The target is a bacterial DUF4019 domain-containing protein: MTRRTIGLCILSLFAWMGLATAQGPDKEAAALAAAEEWLGIVDAGLYGQSWNETSGYFRRAVMLDEWEQALQSVRAPLGGVLGRKVRRTVHATSLPGAPDGEYVVIQYEASFEHKKSAIETVTPMRDEDGRWRVGGYYIQ

The starting binder is a 123-residue nanobody (VHH): QLQLQESGPGLVKPSETLSLTCTVSGGSIKTKIYRNGWIRQPPGKGLEWIGDIFSSGRTFYNPSLENRVTISVDTSKNQFSLKLSSVTAADTAVYYCARAKLFVAAYSDGGVRGQGTLVTVSS

Co-folded model of the target and the binder:
């Protein structure tokens, strides 16, 4: 009874059905979920892991050591996150500095121990496998 | 205050090389948390990313252009440059140099760009 792989096909069908129906609000929800999960990794100071969880495009554009050094220099001085609230989202298919594709630019109102008022921007993109992964991040 | 200014010829003949320089003032191009790059906007079209250069000297180009693009840096002059070879009329555009933090997905949200310079490819 070792030839029953029907369960894998069922899971694949559900994944495709979900991706095929994700339009507008569903796309935004997927992007928000990806950003929140990824930010949890960054907030924990796991900068190498955060790079592993970016899009394939991002990993080709930005090397791991470049990422770790840059993120350390930006996030470590801020201290721990105190609060974060979505301010706005913008859907785009073309962004200067990136290839054409599917993007959701997410701005947060954020507060950190050493910077009480910041605008934090996370930009999930649809990756080559159809999943949403972060392809950009910055703080003002 | 950080500023970027494009310079170079506004007219280039077909098959020749388009060459532009970006001068950075009010900040150093050697700062590791930044990337510098080029974007363009053809008439009546959206912005197109050309490529980036990092403080290390490493480059990363738009795959659609990579065979024709060279971006380089001159740290002694605080400048970086674009060369685009074998140009055609399709390369007519407003060219902008730009700078953003290393991990920004787009120049528009986390960076600074110049005022732009029109380059026309024409006989």
């Amino acid at each position: 009874m070792t030839r029953r792989t029907i369960g894998l096909c069922i899971l694949s069908l559900f994944a495709w059905m979900g991706l095929a129906t994700a339009q507008g609000p569903d796309k935004e929800a997927a992007a928000l979920a990806a950003a929140e999960e990824w930010l949890g990794i960054v907030d924990a100071g796991l900068y190498g892991q955060s790079w592993n969880e970016t899009s394939g495009y991002f990993r080709r554009a930005v090397m791991l050591d470049e990422w770790e050094q840059a993120l350390q220099s930006v996030r470590a001085p801020l201290g721990g996150v105190l609060g974060r609230k979505v301010r706005r989202t913008v859907h785009a298919t073309s962004l200067p500095g990136a290839p054409d594709g599917e993007y959701v630019v997410i701005q947060y109102e954020a507060s950190f121990e050493h910077k009480k008022s910041a605008i934090e921007t996370v930009t999930p993109m649809r990756d080559e496998d159809g999943r949403w992964r972060v392809g950009g991040y910055y703080i003002q | 205050q950080l500023q970027l200014q494009e310079s170079g010829p506004g007219l280039v003949k077909p098959s020749e090389t388009l060459s532009l320089t970006c001068t950075v003032s009010g900040g150093s191009i050697k700062t590791k948390i930044y990337r510098n790059g080029w974007i363009r906007q053809p008439p009546g079209k959206g912005l197109e990313w050309i490529g980036d250069i990092f403080s290390s000297g490493r480059t990363f180009y738009n795959p659609s252009l990579e065979n024709r693009v060279t971006i380089s840096v001159d740290t002694s002059k605080n400048q970086f440059s674009l060369k685009l070879s074998s140009v055609t009329a399709a390369d007519t555009a407003v060219y902008y140099c730009a700078r953003a933090k290393l991990f920004v997905a787009a120049y528009s949200d986390g960076g600074v760009r110049g005022q732009g310079t029109l380059v026309t490819v024409s006989s």

The target site combines a helical surface around Y57, A61, E66, W67 and A70, strands bearing T123, Y137 and Y138, and a loop from S94 to P99. The nanobody's CDR3 reaches all three regions, CDR1 and CDR2 meet the helical surface, and framework residues rest against the loop. Numbering runs sequentially along each chain, with no antibody scheme.

All structures and changes in binding are computational predictions, unconfirmed by measurement. Each variant is built from and compared with the current lead, initially the starting nanobody, and substitutions always belong to the binder.

## Variant 1: F103I and V104I

In CDR3, F103 contacts target F58, W67, A70, V74, Y137 and Y138 and forms a backbone hydrogen bond with Y137, while V104 rests on target Y138. For the F103I/V104I variant, predicted binding deteriorates, and the lead stands. No reliable pose emerges. Two adjacent, bulky β-branched residues may fit poorly against the strand.

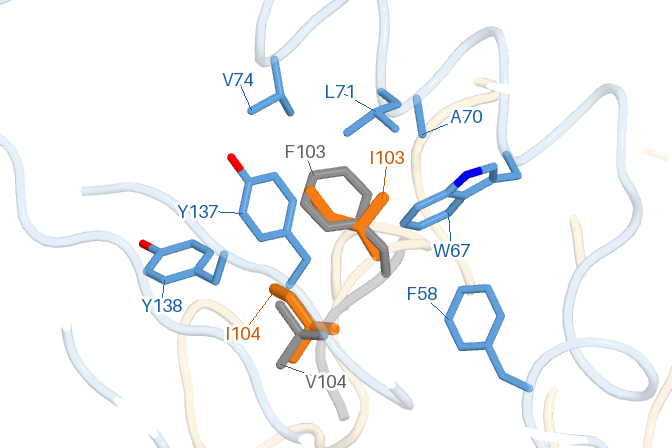
F103I and V104I near target W67, Y137 and Y138, with old side chains gray, new ones orange and target residues blue. Each close-up shows one of several predicted models, with close polar atoms joined by dashes; a bond that most other predictions lack is treated as absent in the text.

## Variant 2: I33N and F103L

I33 in CDR1 touches target A70, and F103 lies between the target's helices and strand. Following I33N and F103L, the complex is predicted to be more stable, and this becomes the current lead. N33 still touches A70. L103 keeps the backbone bond and contacts target W67, A70 and L71. Leucine may suit this hydrophobic patch better, although neither substitution is tested alone.

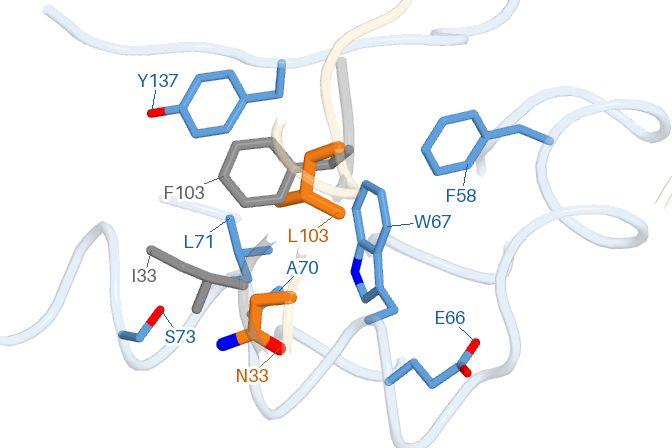
F103L and I33N beside target W67, A70, L71 and Y137.

## Variant 3: A105E and Y107E

In CDR3, A105 touches target T123, while Y107 lies against target G97 and bonds backbone to backbone with P96. Against the target, the A105E/Y107E variant is predicted to perform far worse than the current lead and is dropped. Its placement is uncertain. Burying carboxylates against a largely uncharged surface is plausibly costly.

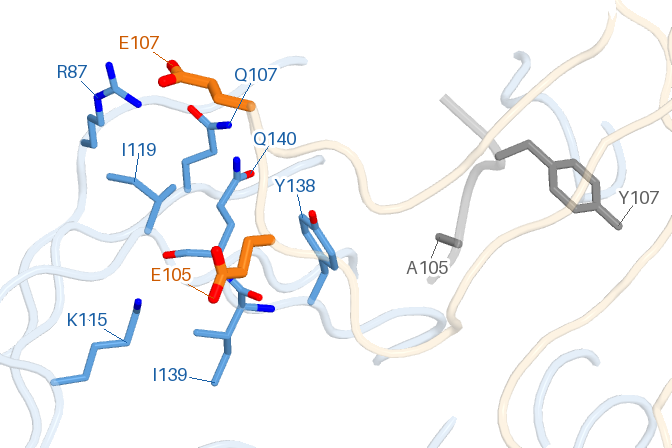
A105E and Y107E superimposed on the earlier pose, with target residues including K115, Y138 and Q140.

## Variant 4: F60M and A105Y

F60 in CDR2 contacts target Y57, R60 and A61, and A105 meets target T123. For the F60M/A105Y variant, predicted binding is about unchanged, so the lead stays. M60 keeps the same partners. Y105 adds target F58, A98, Y103, G135 and G136, while binder A106 loses target P96. The wider contact brings no evident net gain.

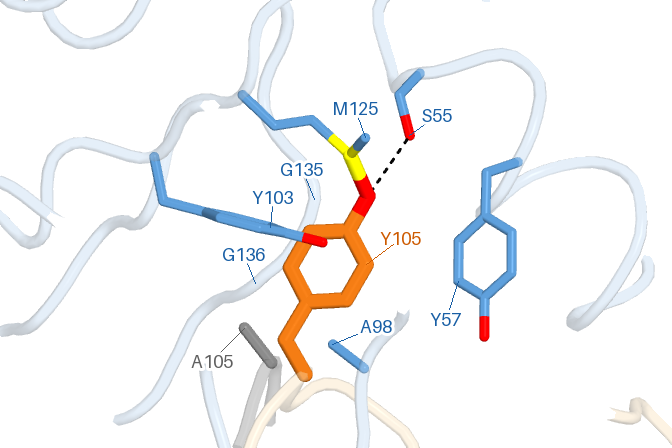
A105Y among target A98, Y103, G135 and G136.

## Variant 5: A106L

A106 in CDR3 sits against L95 and P96 of the target loop. Following A106L, the modelled complex is less stable, and alanine is retained. Leucine touches L95 but loses P96, suggesting that a larger side chain cannot sit as close to the loop.

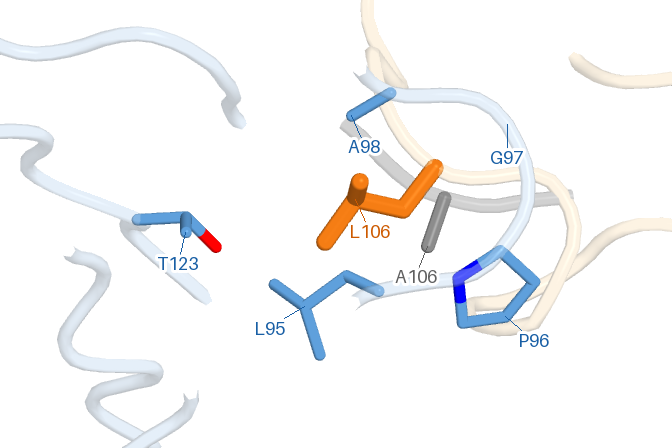
A106L beside target L95, P96 and G97.

## Variant 6: K32A and G110Y

In the current lead, K32 of CDR1 only grazes target Q69, and G110 of CDR3 grazes target Y138. The K32A/G110Y variant is predicted to perform worse than the lead and is set aside. Neither new residue makes a persistent contact, though binder F54 gains target A61. The contacts do not explain the decline.

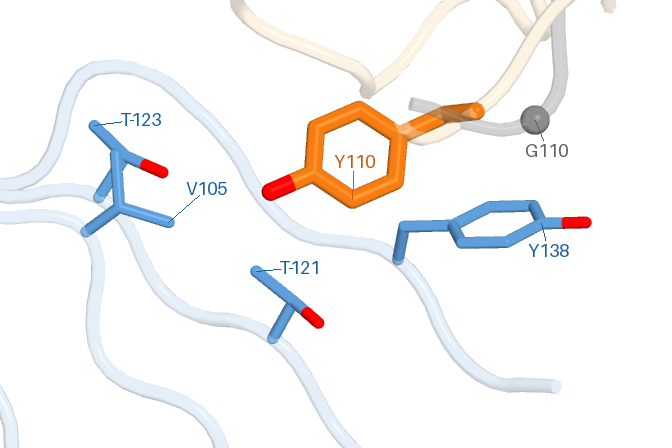
G110Y with target T121, T123 and Y138.

## Variant 7: R58Y and Y107L

R58 in CDR2 forms a salt bridge with target E66, bonds to the A61 backbone and touches M63. Y107 holds the target loop. For the R58Y/Y107L variant, predicted binding deteriorates sharply, and the lead is unchanged. No dependable pose is found. Tyrosine cannot replace the salt bridge, but either substitution could be responsible.

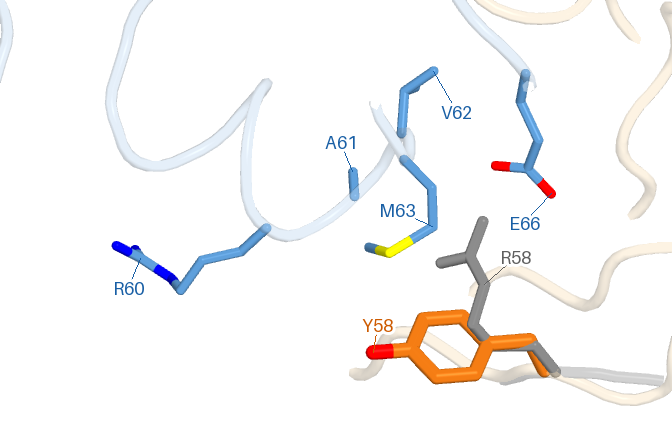
R58Y overlaid on the earlier pose, near target A61, M63 and E66.

## Variant 8: Y107R

Here Y107, which contacts target P96 and G97, changes alone. Following Y107R, the complex is predicted to be much less stable, so tyrosine stays. The binder cannot be placed with confidence. Arginine could form the same backbone bond, which implies that the side chain matters, perhaps because a flat, neutral ring suits this loop.

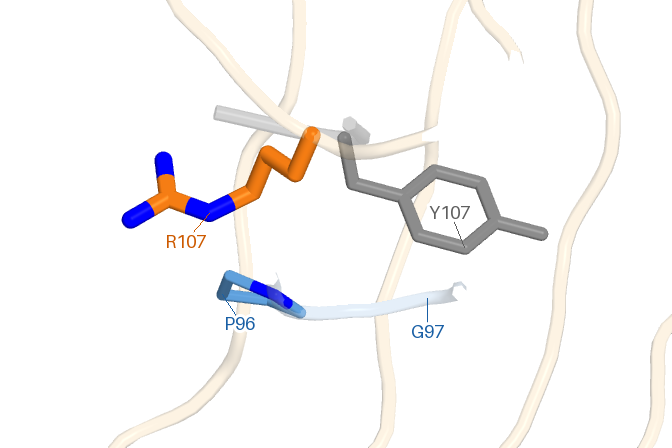
Y107R with target P96 and G97.

## Variant 9: V104G

V104 rests against target Y138. Against the target, the V104G variant is predicted to perform far better than the current lead and replaces it. Glycine only brushes target F58, G136 and Y137, but binder R35 gains a hydrogen bond to the target G97 backbone, and Y107 now packs against P96. In this sequence context, added flexibility may let CDR3 settle against the loop.

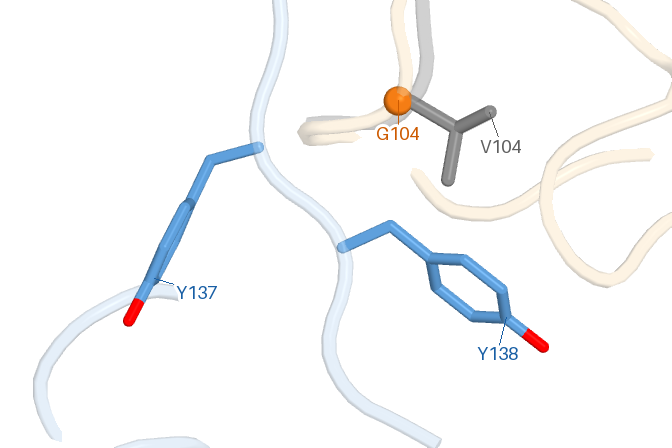
V104G beside target Y137 and Y138.

## Variant 10: F60I and A106S

F60 contacts target Y57, R60 and A61, while A106 now only skims target L95 and P96. For the F60I/A106S variant, predicted binding improves, and both substitutions are carried forward. I60 keeps Y57 and A61, and S106 sits against L95 and P96, although framework L47 loses P96. Serine's closer fit may help, but its contribution is not isolated.

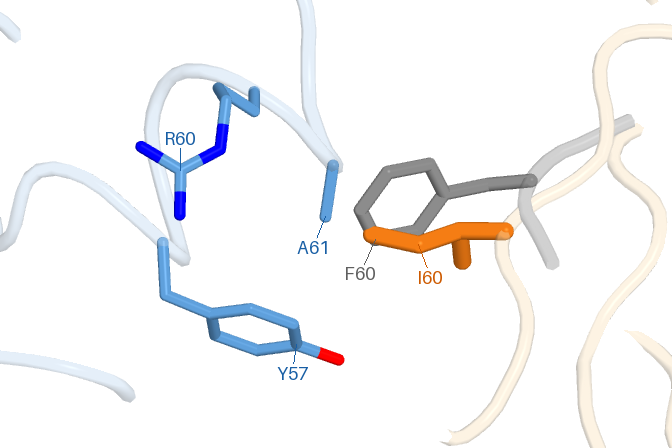
F60I beside target Y57, R60 and A61.

## Variant 11: Y107F and D109L

Y107 lies against target P96 and G97, and D109 in CDR3 touches target Y138. Following Y107F and D109L, the computed complex is far less stable, and neither is kept. F107 retains the backbone bond and G97 but loses its packing against P96, while L109 still touches Y138. These modest changes hardly explain the loss, so the hydroxyl or carboxylate may matter in other ways.

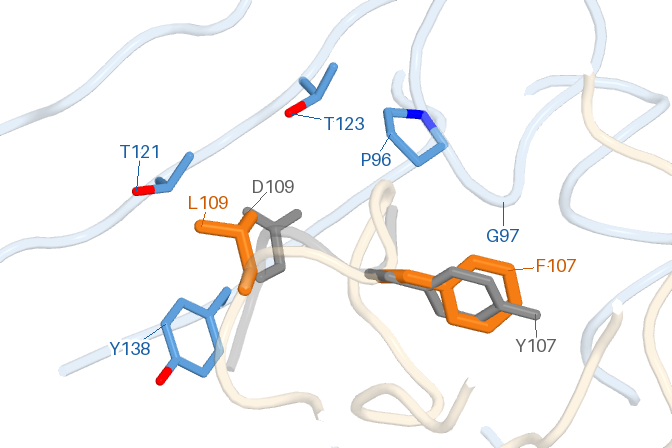
Y107F and D109L with target P96, G97 and Y138.

## Variant 12: L103G and A105L

L103 contacts target W67, A70 and L71, and A105 touches target T123. The L103G/A105L variant is expected to perform worse than the current lead, which stands. G103 keeps only the backbone bond to target Y137. L105 reaches further and bonds to the target G97 backbone, but Y107 loses its bond to P96. Vacating the hydrophobic patch or disturbing the loop may outweigh the gains.

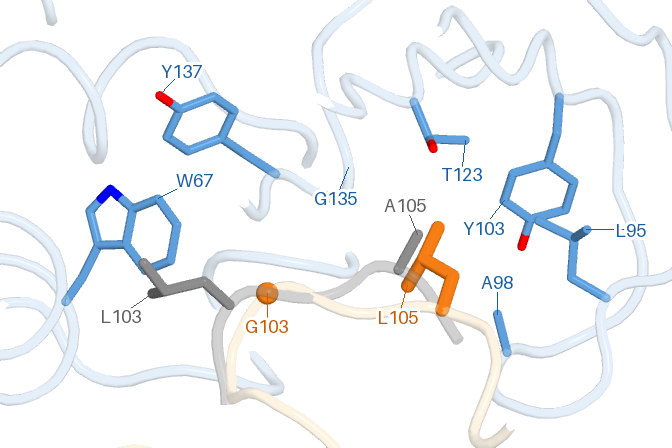
A105L and L103G among target W67, L95, T123 and Y137.

## Variant 13: N33M and G104I

N33 touches target A70, and G104 lightly contacts target F58 and G135 to Y137. For the N33M/G104I variant, predicted binding deteriorates greatly, and both are discarded. M33 spreads across target E66, Q69 and A70, and I104 meets Y138. The framework gains target P96 as S106 loses it. Added bulk at either position may shift the binder unfavorably.

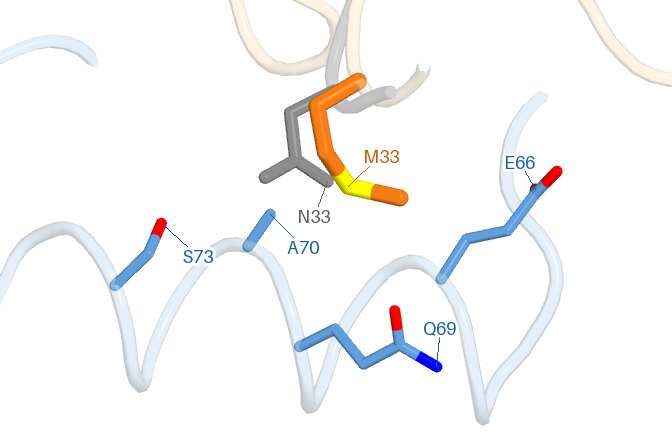
N33M beside target E66, Q69 and A70.

## Variant 14: R35T and Y107T

R35 in CDR1 bonds to the target G97 backbone, and Y107 engages target P96 and G97. Following R35T and Y107T, the complex is predicted to be far less stable, leaving the lead in place. There is no trustworthy pose. Threonine is probably too short to reproduce either side chain's hold on the loop.

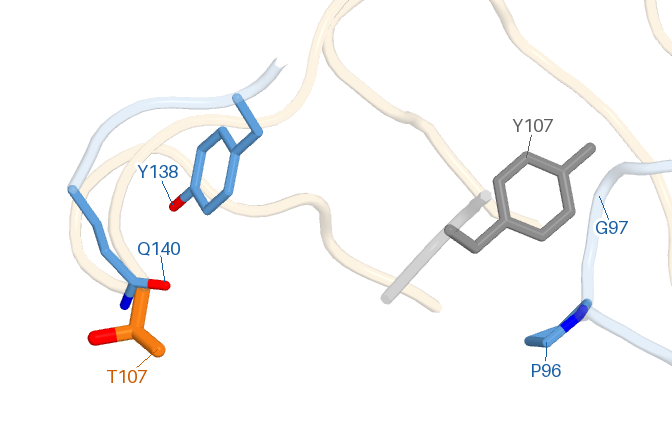
Y107T placed on the earlier pose, with target P96 and G97.

## Variant 15: G104V and S108D

G104 skims target F58 and the strand around G136, while S108 in CDR3 just reaches target P96. Against the target, the G104V/S108D variant is predicted to perform better than the current lead and succeeds it. V104 regains target Y138, and D108 and framework I39 and L47 rest against P96. Since removing valine helped earlier, D108 or the intervening substitutions may offset its cost or change what position 104 prefers.

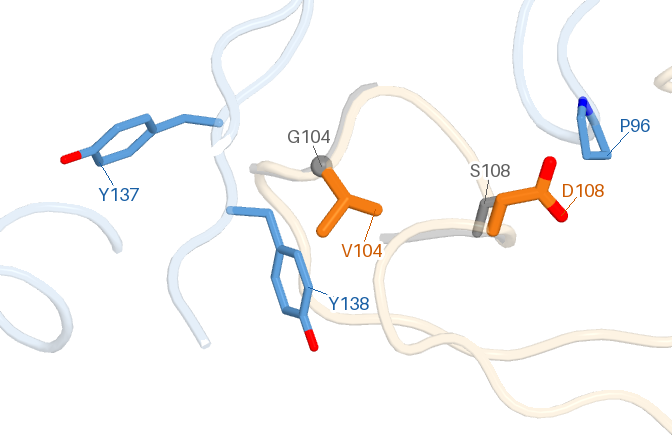
G104V and S108D with target P96, Y137 and Y138.

## Variant 16: N33Y and A105L

N33 touches target A70, and A105 touches target T123. For the N33Y/A105L variant, predicted binding deteriorates steeply, and the lead holds. Y33 hydrogen-bonds to target Q69, and L105 adds target L95, A98, Y103 and G135, but S106 loses P96. The larger side chains may lift part of CDR3 away from the loop.

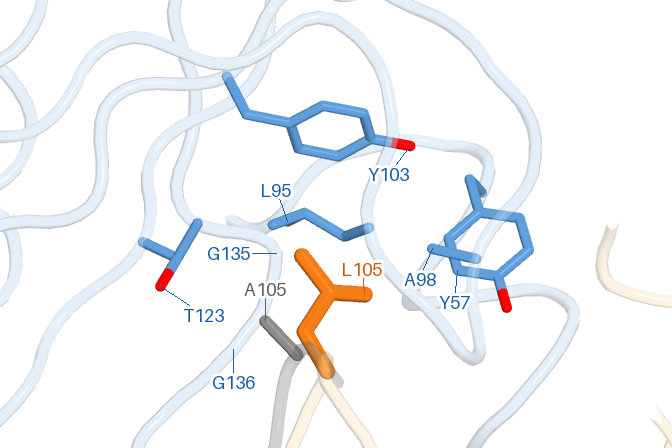
A105L among target L95, A98, Y103 and T123.

## The resulting design

The best design is variant 15, which carries I33N, F60I, F103L, A106S and S108D and is predicted to bind far better than the start, with a confidently modelled interface.

Its sequence is: QLQLQESGPGLVKPSETLSLTCTVSGGSIKTKNYRNGWIRQPPGKGLEWIGDIFSSGRTIYNPSLENRVTISVDTSKNQFSLKLSSVTAADTAVYYCARAKLLVASYDDGGVRGQGTLVTVSS

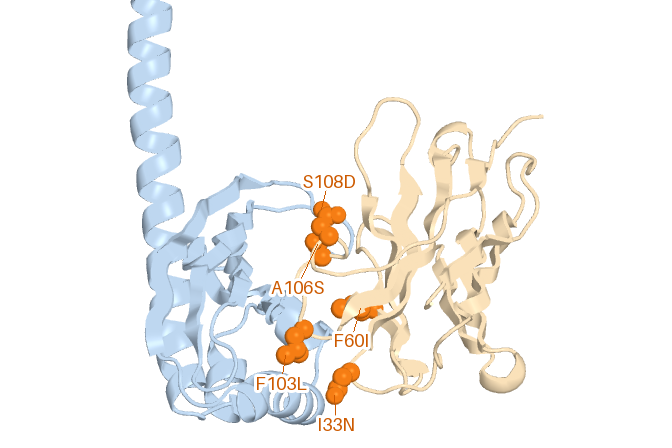
The final complex, with the target pale blue, the binder pale orange and side chains that differ from the start as orange spheres.

The predictions favor a binder whose CDR3 bridges the target's helices, strands and loop. Position 103 suits a hydrophobic side chain such as leucine against target W67, A70 and L71, with its backbone bonded to Y137. Nearby, the best design has R58 paired with target E66, a hydrophobic residue at 60 against target Y57 and A61, and a compact asparagine at 33.

At target P96 and G97, the predictions favor tyrosine at 107 and a small residue at 106, supported by binder R35, D108 and the framework. Beside target Y138, aspartate remains at 109, and position 104 accepts glycine or valine depending on context. Alanine suffices at 105.

They argue against replacing Y107, since every variant that does so fares far worse, and against leucine at 106. Isoleucine at 104, large residues at 33, and glutamate or leucine at 105 are also disfavored, though only in paired substitutions. Extra contacts alone do not ensure better predicted binding, especially when they come at the expense of CDR3's fit against the target loop.